# Side chains at the interface of a minibinder and Pam3 gp18

The target was the cyanophage baseplate Pam3 plug gp18 domain-containing protein.

Target sequence: MGIVIIPLLESAEYTMRIELDLILCDIRVYWNEFSEAVKSSYDTDGFWAMDLSNDIFSIEGIKLVGGTDLMWPYSHAFGGFIFYDMTGNNEDAQFEGIGERWQLSYIPIADIQSVRQELGLETI

Starting binder sequence: PKVEEEKPKVPLPDENGKKIEHPLIIVVTEYDDGTIDIDLTIPLKDGSTIEYEIKGLSKRDAKKLLKKYQ

Backbone model:
């Protein structure tokens, strides 16, 4: 009924099976380390991403970033995901601290429209 | 749709958004090639569970992960 914090693990790659809004979902979570050639251009050594699949749709390569609903670019009847830096500094996530400093939340389909409006996103 | 990334303060989850990370079940499988799989079952606040699968860990990485989550 409410927002669900999705516990993330400090491990380079794993899958989880979780029910979101009565839809059984498989989520693969993984860390992508930047190549040495580009590392000096970023504040982190890499980025976290996830793949989301269920019986209805499949999306790969959803980057875990703050300040938006991660599902907003996609046109599926589903809730949304908010990724947040719990320190309030709004920094990109490191490998260390995932699931603690940086938390992923699922916003139920019933609540996602009002959250998108609060974020200033157009609803479709 | 127009993608205008504004980085406002995202509303934090209130009562239902608190993280719960106490594994109910931890299964460790060691294979002949020295790799280790770990399966975790973690409860959510609403009484449902999440089932995690971490495959292909070295002994060192599996030890580190277990130390963190017990």

All structures were computed rather than measured, as was every judgment of whether a change strengthened, weakened or preserved binding.

## Strand 5 and its neighbours

The first candidate carried V10I+Y52R+L57K. In the starting binder, V10 rested against target I82 and Y84, and L57 grazed S11. Binder Y52, on strand 5, lay against target P7, L9, Y14 and M16 and hydrogen-bonded to the P7 backbone. Compared with the starting design, which served as the reference, this binder showed a predicted loss of affinity. It could not be placed reliably on the target. A charge in that largely nonpolar patch was a plausible cause, though the replacements could not be separated here.

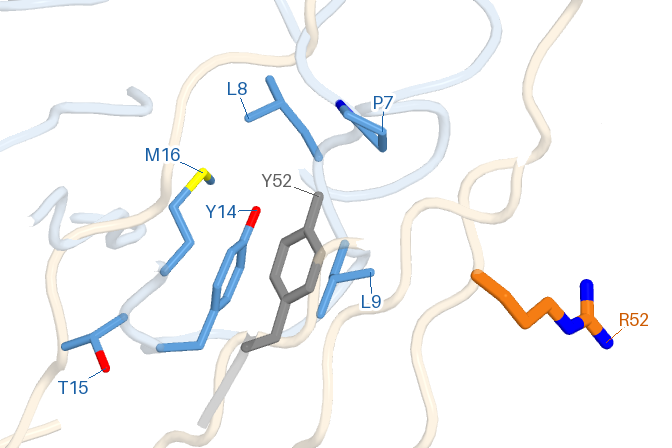
Y52R laid onto the earlier pose beside target P7, L9, Y14 and M16, with the old side chain gray, the new one orange and target residues blue. Dashes in these pictures mark polar contacts in a single prediction; the discussion ignores those that don't recur across predictions.

Next came E6I+E53T+I54V. Binder E6 had no lasting target contact, E53 paired backbone to backbone with target T15, and I54 leaned on L9 and Y14. The complex was predicted to be more stable, and this candidate became the reference. I6 stayed clear of the target, T53 kept the pairing, and V54 held Y14 but released L9. The pose shifted, taking binder V10 and L12 off the target's I82/Y84 patch. Threonine and valine both suit strands, which may have helped, but no single replacement could be credited.

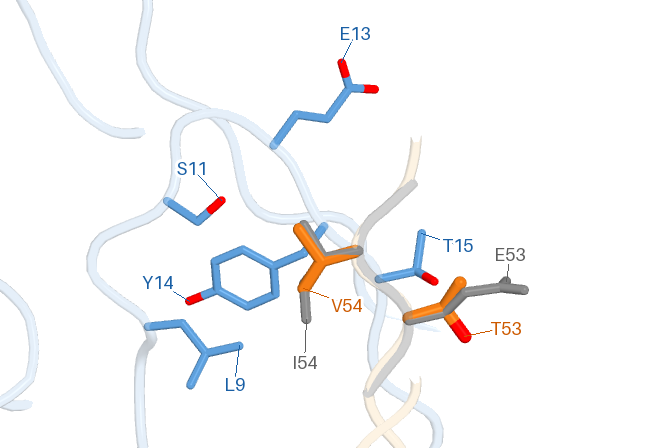
I54V and E53T with target L9, S11, E13, Y14 and T15.

Y52E replaced the tyrosine lying across target P7, L9, Y14 and M16. The change was predicted to hurt binding badly, and no dependable pose emerged. Glutamate probably covered too little of this surface, and would have paid heavily to shed its water there.

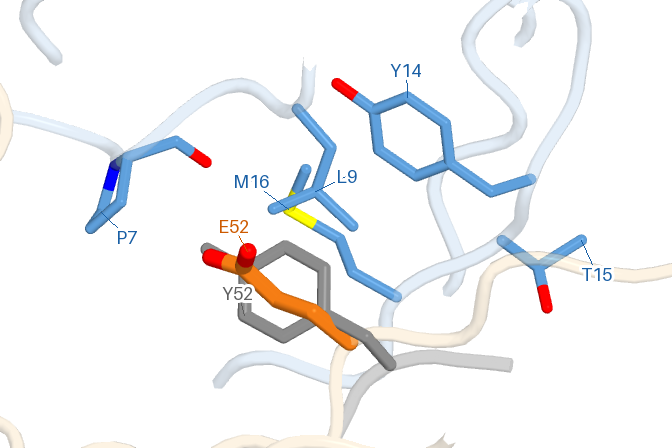
Y52E laid onto the earlier pose, with target P7, L9, Y14 and M16.

In E21Q+L40V+Y52F, the original binder E21 touched target P7, L40 touched L9, and Y52 made its ring contacts and hydrogen bond. After these replacements, the binder was expected to bind more loosely. Q21 and V40 both lost contact, while F52 kept the ring's packing but could not hydrogen-bond to P7. An aromatic ring thus seemed sufficient to occupy the site, and any of the lost contacts might have accounted for the decline.

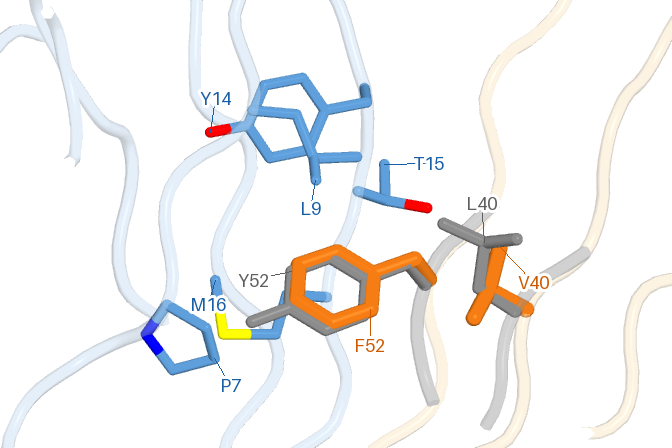
Y52F and L40V with target P7, L9, Y14 and M16.

I50R altered another strand 5 residue, which nestled against target P7, M16 and I18. This binder was predicted to bind far less avidly than the reference, and its placement became uncertain. A long, charged side chain was presumably a poor substitute for compact hydrocarbon on such a nonpolar surface.

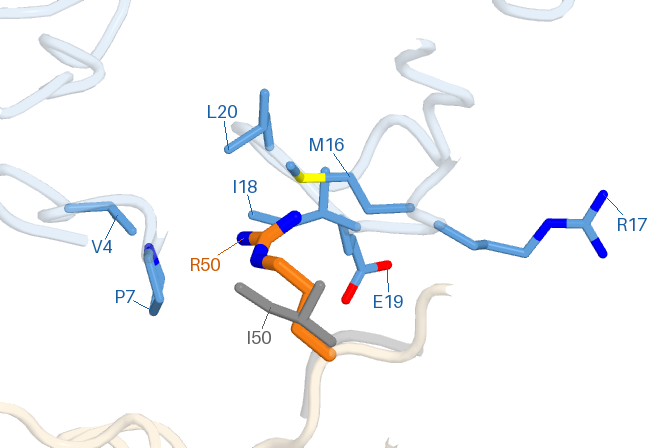
I50R laid onto the earlier pose, with target P7, M16, R17 and I18 among the residues drawn.

T53I changed the binder residue whose backbone paired with target T15. For this variant, predicted binding deteriorated sharply, with no trustworthy pose. A backbone contact did not explain such sensitivity. Since both glutamate and threonine had supported the pairing, the position may have preferred a polar side chain.

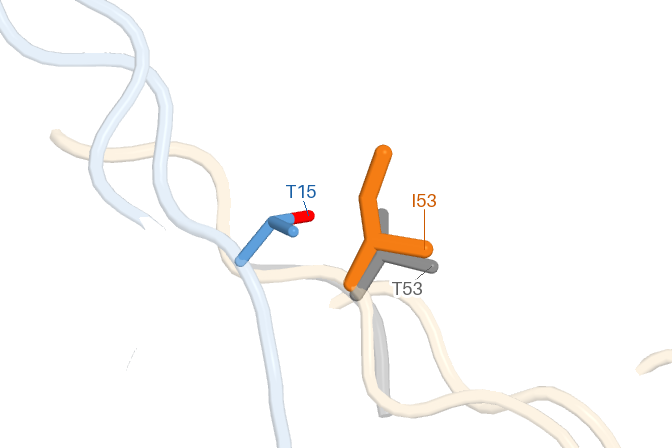
T53I beside target T15.

## Along the target's E13–M16 stretch

K55P lay in the loop just beyond strand 5, where the lysine had no persistent target contact. Relative to the reference, the binder showed a large predicted gain in affinity, and it became the new reference. P55 only brushed target E13 and Y14. Elsewhere, binder I42 met target P7 and K68 formed a salt bridge with E10, while E21 and L40 lost their contacts. Proline restricts the backbone, so it may have fixed the strand's exit in a favorable shape.

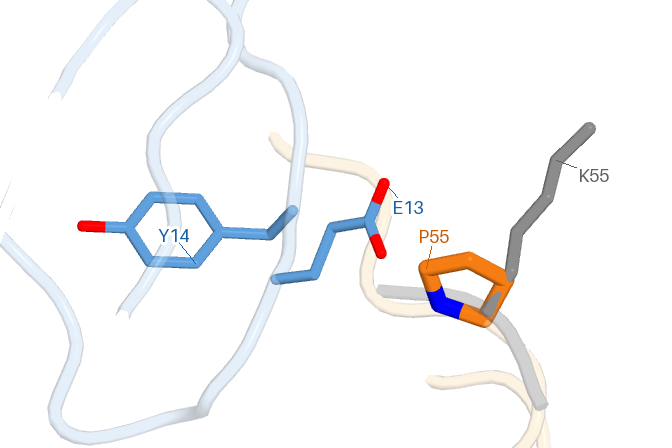
K55P with target E13 and Y14.

Y52R was then tried alone, removing the ring from target P7, L9, Y14 and M16. The modelled complex was far less stable and had no well-defined arrangement. Arginine was therefore sufficient to disrupt the prediction without its earlier companions. Since glutamate had fared similarly, the site seemed to reject charge of either sign.

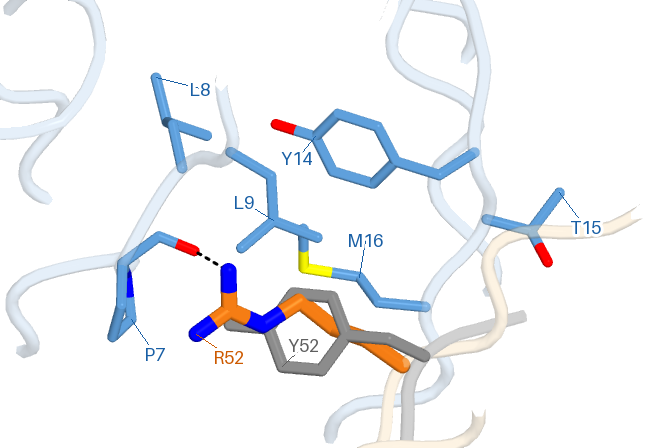
Y52R with target P7, L8, L9, Y14, T15 and M16.

## The helix and the flanking contacts

P13K+E15Y+Y69H involved only glancing contacts: binder P13 with target I5 and Q103, E15 with I3 and I5, and the helix residue Y69 with L9. Together, the replacements were predicted to hurt binding severely. K13 lost contact, Y15 settled against I5, and H69 still skimmed L9. Binder L40 regained L9, but I42 left P7. The added aromatic contact evidently did not compensate, although the responsible replacement could not be identified.

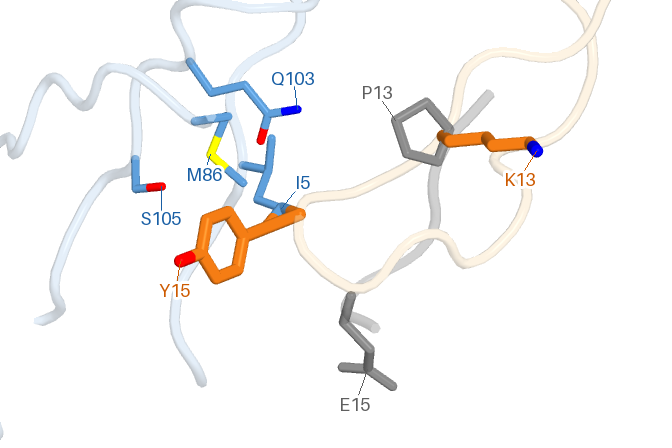
E15Y and P13K, with the old binder laid onto the new pose, near target I5, M86, Q103 and S105.

K68Y replaced the helix lysine that lay along target E10 and formed a salt bridge with it. Afterwards the binder was expected to bind much more loosely, and it could not be positioned with confidence. Tyrosine has no positive charge, so the likely cost was the lost pairing with an acidic part of the target.

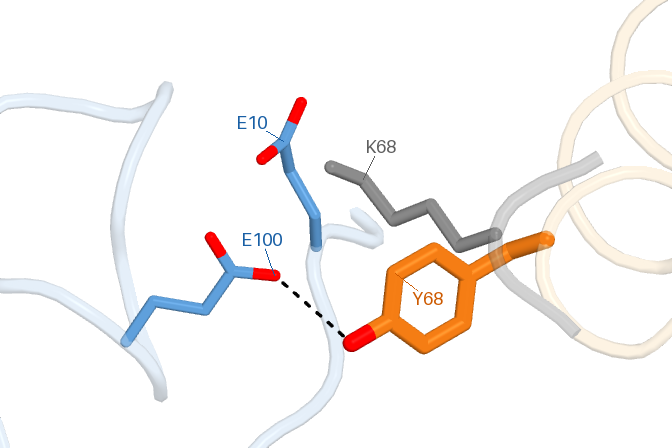
K68Y with target E10 and E100.

I42F enlarged a strand 4 side chain that sat against target P7. This binder was predicted to bind much less avidly than the reference. F42 made no steady contact, and the K68–E10 salt bridge disappeared, although binder L40 returned to target L9. The rigid ring probably did not fit where isoleucine had, disturbing how the binder was seated.

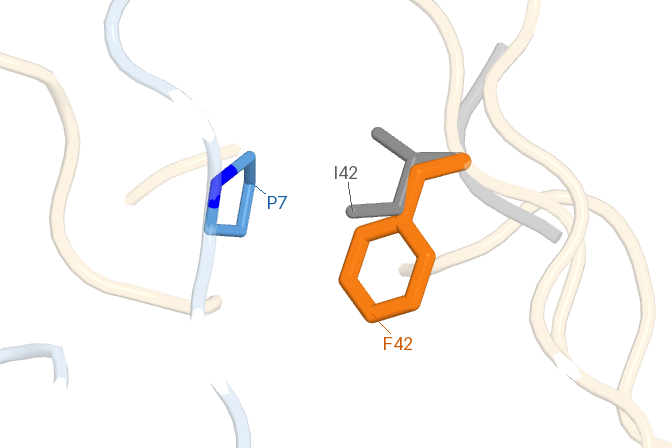
I42F beside target P7.

L65A shortened a helix residue that lightly touched target L9 and E10. Predicted binding deteriorated. A65 made no lasting contact with the target, and the K68 salt bridge was again lost. The leucine may have helped position the helix, and hence the lysine.

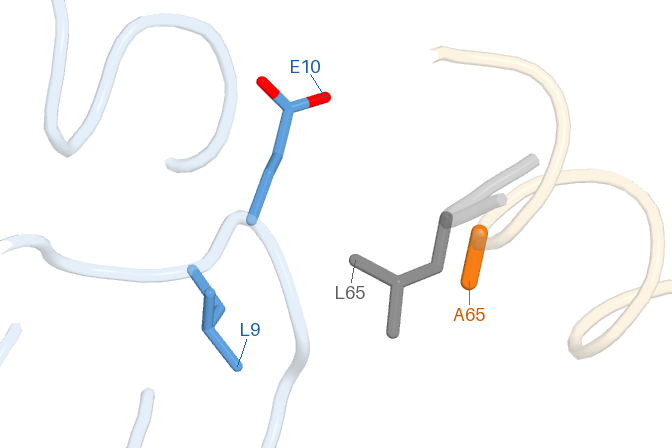
L65A with target L9 and E10.

Y69F removed the hydroxyl from the helix tyrosine at the edge of target L9. Against the reference, the binder showed a predicted loss of affinity. F69 kept the same light touch, and binder L40 gained contact with L9, so the contacts did not explain the result.

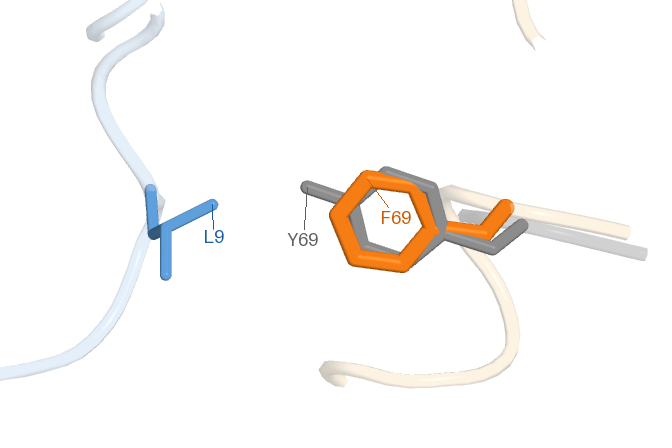
Y69F beside target L9.

## Strands 4 and 5 and the target's N-terminal segment

Y52E was revisited in the proline-containing reference, where the tyrosine still spanned target P7, L9, Y14 and M16. The complex was predicted to be much less stable, once more without a reliable pose. Whatever P55 contributed, it apparently could not offset exchanging this ring for a charge.

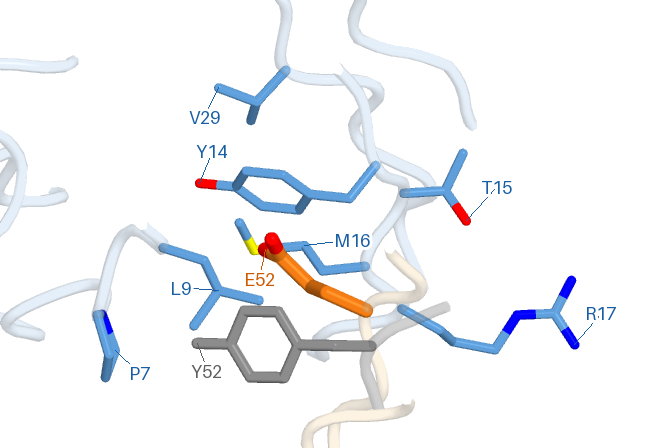
Y52E laid onto the earlier pose, with target P7, L9, Y14 and M16 among the residues drawn.

P43F changed a strand 4 proline that had no regular contact with the target. The replacement was predicted to help binding, and this candidate became the reference. F43 also stayed off the target, but binder L12 now rested on target P7. The effect was presumably indirect: proline lacks the amide hydrogen used in strand pairing, and replacing it may have let the binder's sheet settle differently.

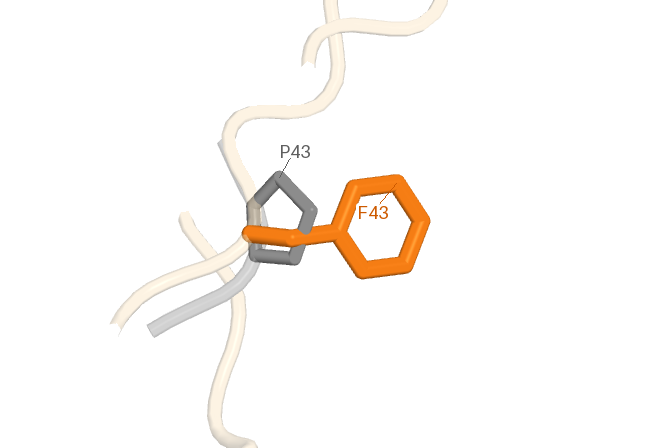
P43F, with no target residue close enough to be drawn.

In D14E+E15M+E51Q, binder D14 had grazed target I5, E15 had grazed I3 and I5, and E51 had paired with the backbone of R17. The resulting binder was expected to bind far more loosely. E14 still brushed I5, M15 lay against V4 and I5, and Q51 kept the pairing, but binder L12 left P7. That loss, or the removal of a negative charge near target R17, might have contributed, though no replacement was isolated.

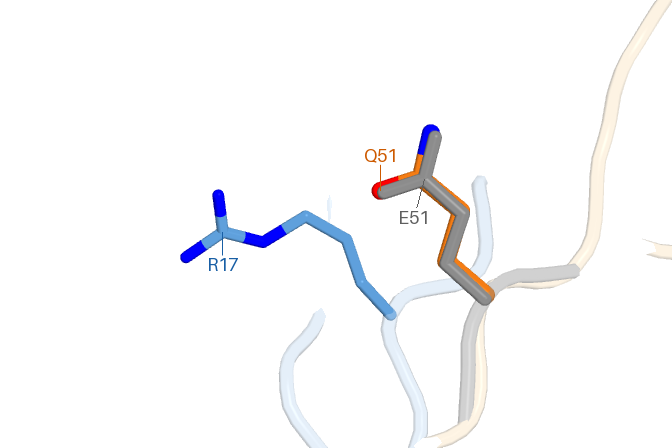
E51Q beside target R17.

## What the target asks of a binder

The best design carried E6I+P43F+E53T+I54V+K55P and was predicted to bind far better than the starting one, with a confidently modelled interface.

Final binder sequence: PKVEEIKPKVPLPDENGKKIEHPLIIVVTEYDDGTIDIDLTIFLKDGSTIEYTVPGLSKRDAKKLLKKYQ

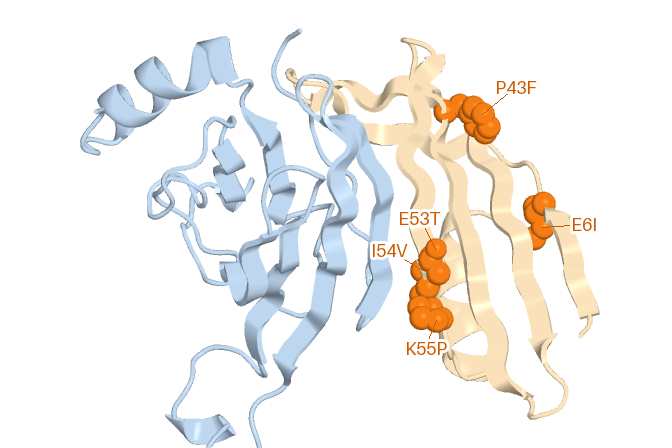
The final complex, with the target pale blue, the binder pale orange and side chains that differ from the start as orange spheres.

The predictions favored a binder strand running along the target's own, with the backbones of E51 and T53 paired to target R17 and T15. Its nonpolar side chains carried the interface: I50 against P7, M16 and I18, Y52 across P7, L9, Y14 and M16, and V54 on Y14. Position 50 appeared to need a hydrophobic residue and position 52 an aromatic one, with tyrosine adding a hydrogen bond to the P7 backbone. Binder L12 and I42 supplied further aliphatic cover for target P7.

Around this core, the predictions favored proline at binder position 55, phenylalanine over proline at 43, and keeping L65 and Y69 in the helix. They also favored lysine at 68, whose salt-bridge partner was target E10 in earlier models and E100 in the final one.

The changes they disfavored most clearly were a charge at 50 or 52, isoleucine at 53, and an aromatic ring at 42 or 68. Extra packing near target I5 appeared only in combinations predicted to bind much worse, so an added contact was not in itself a sign of a better design.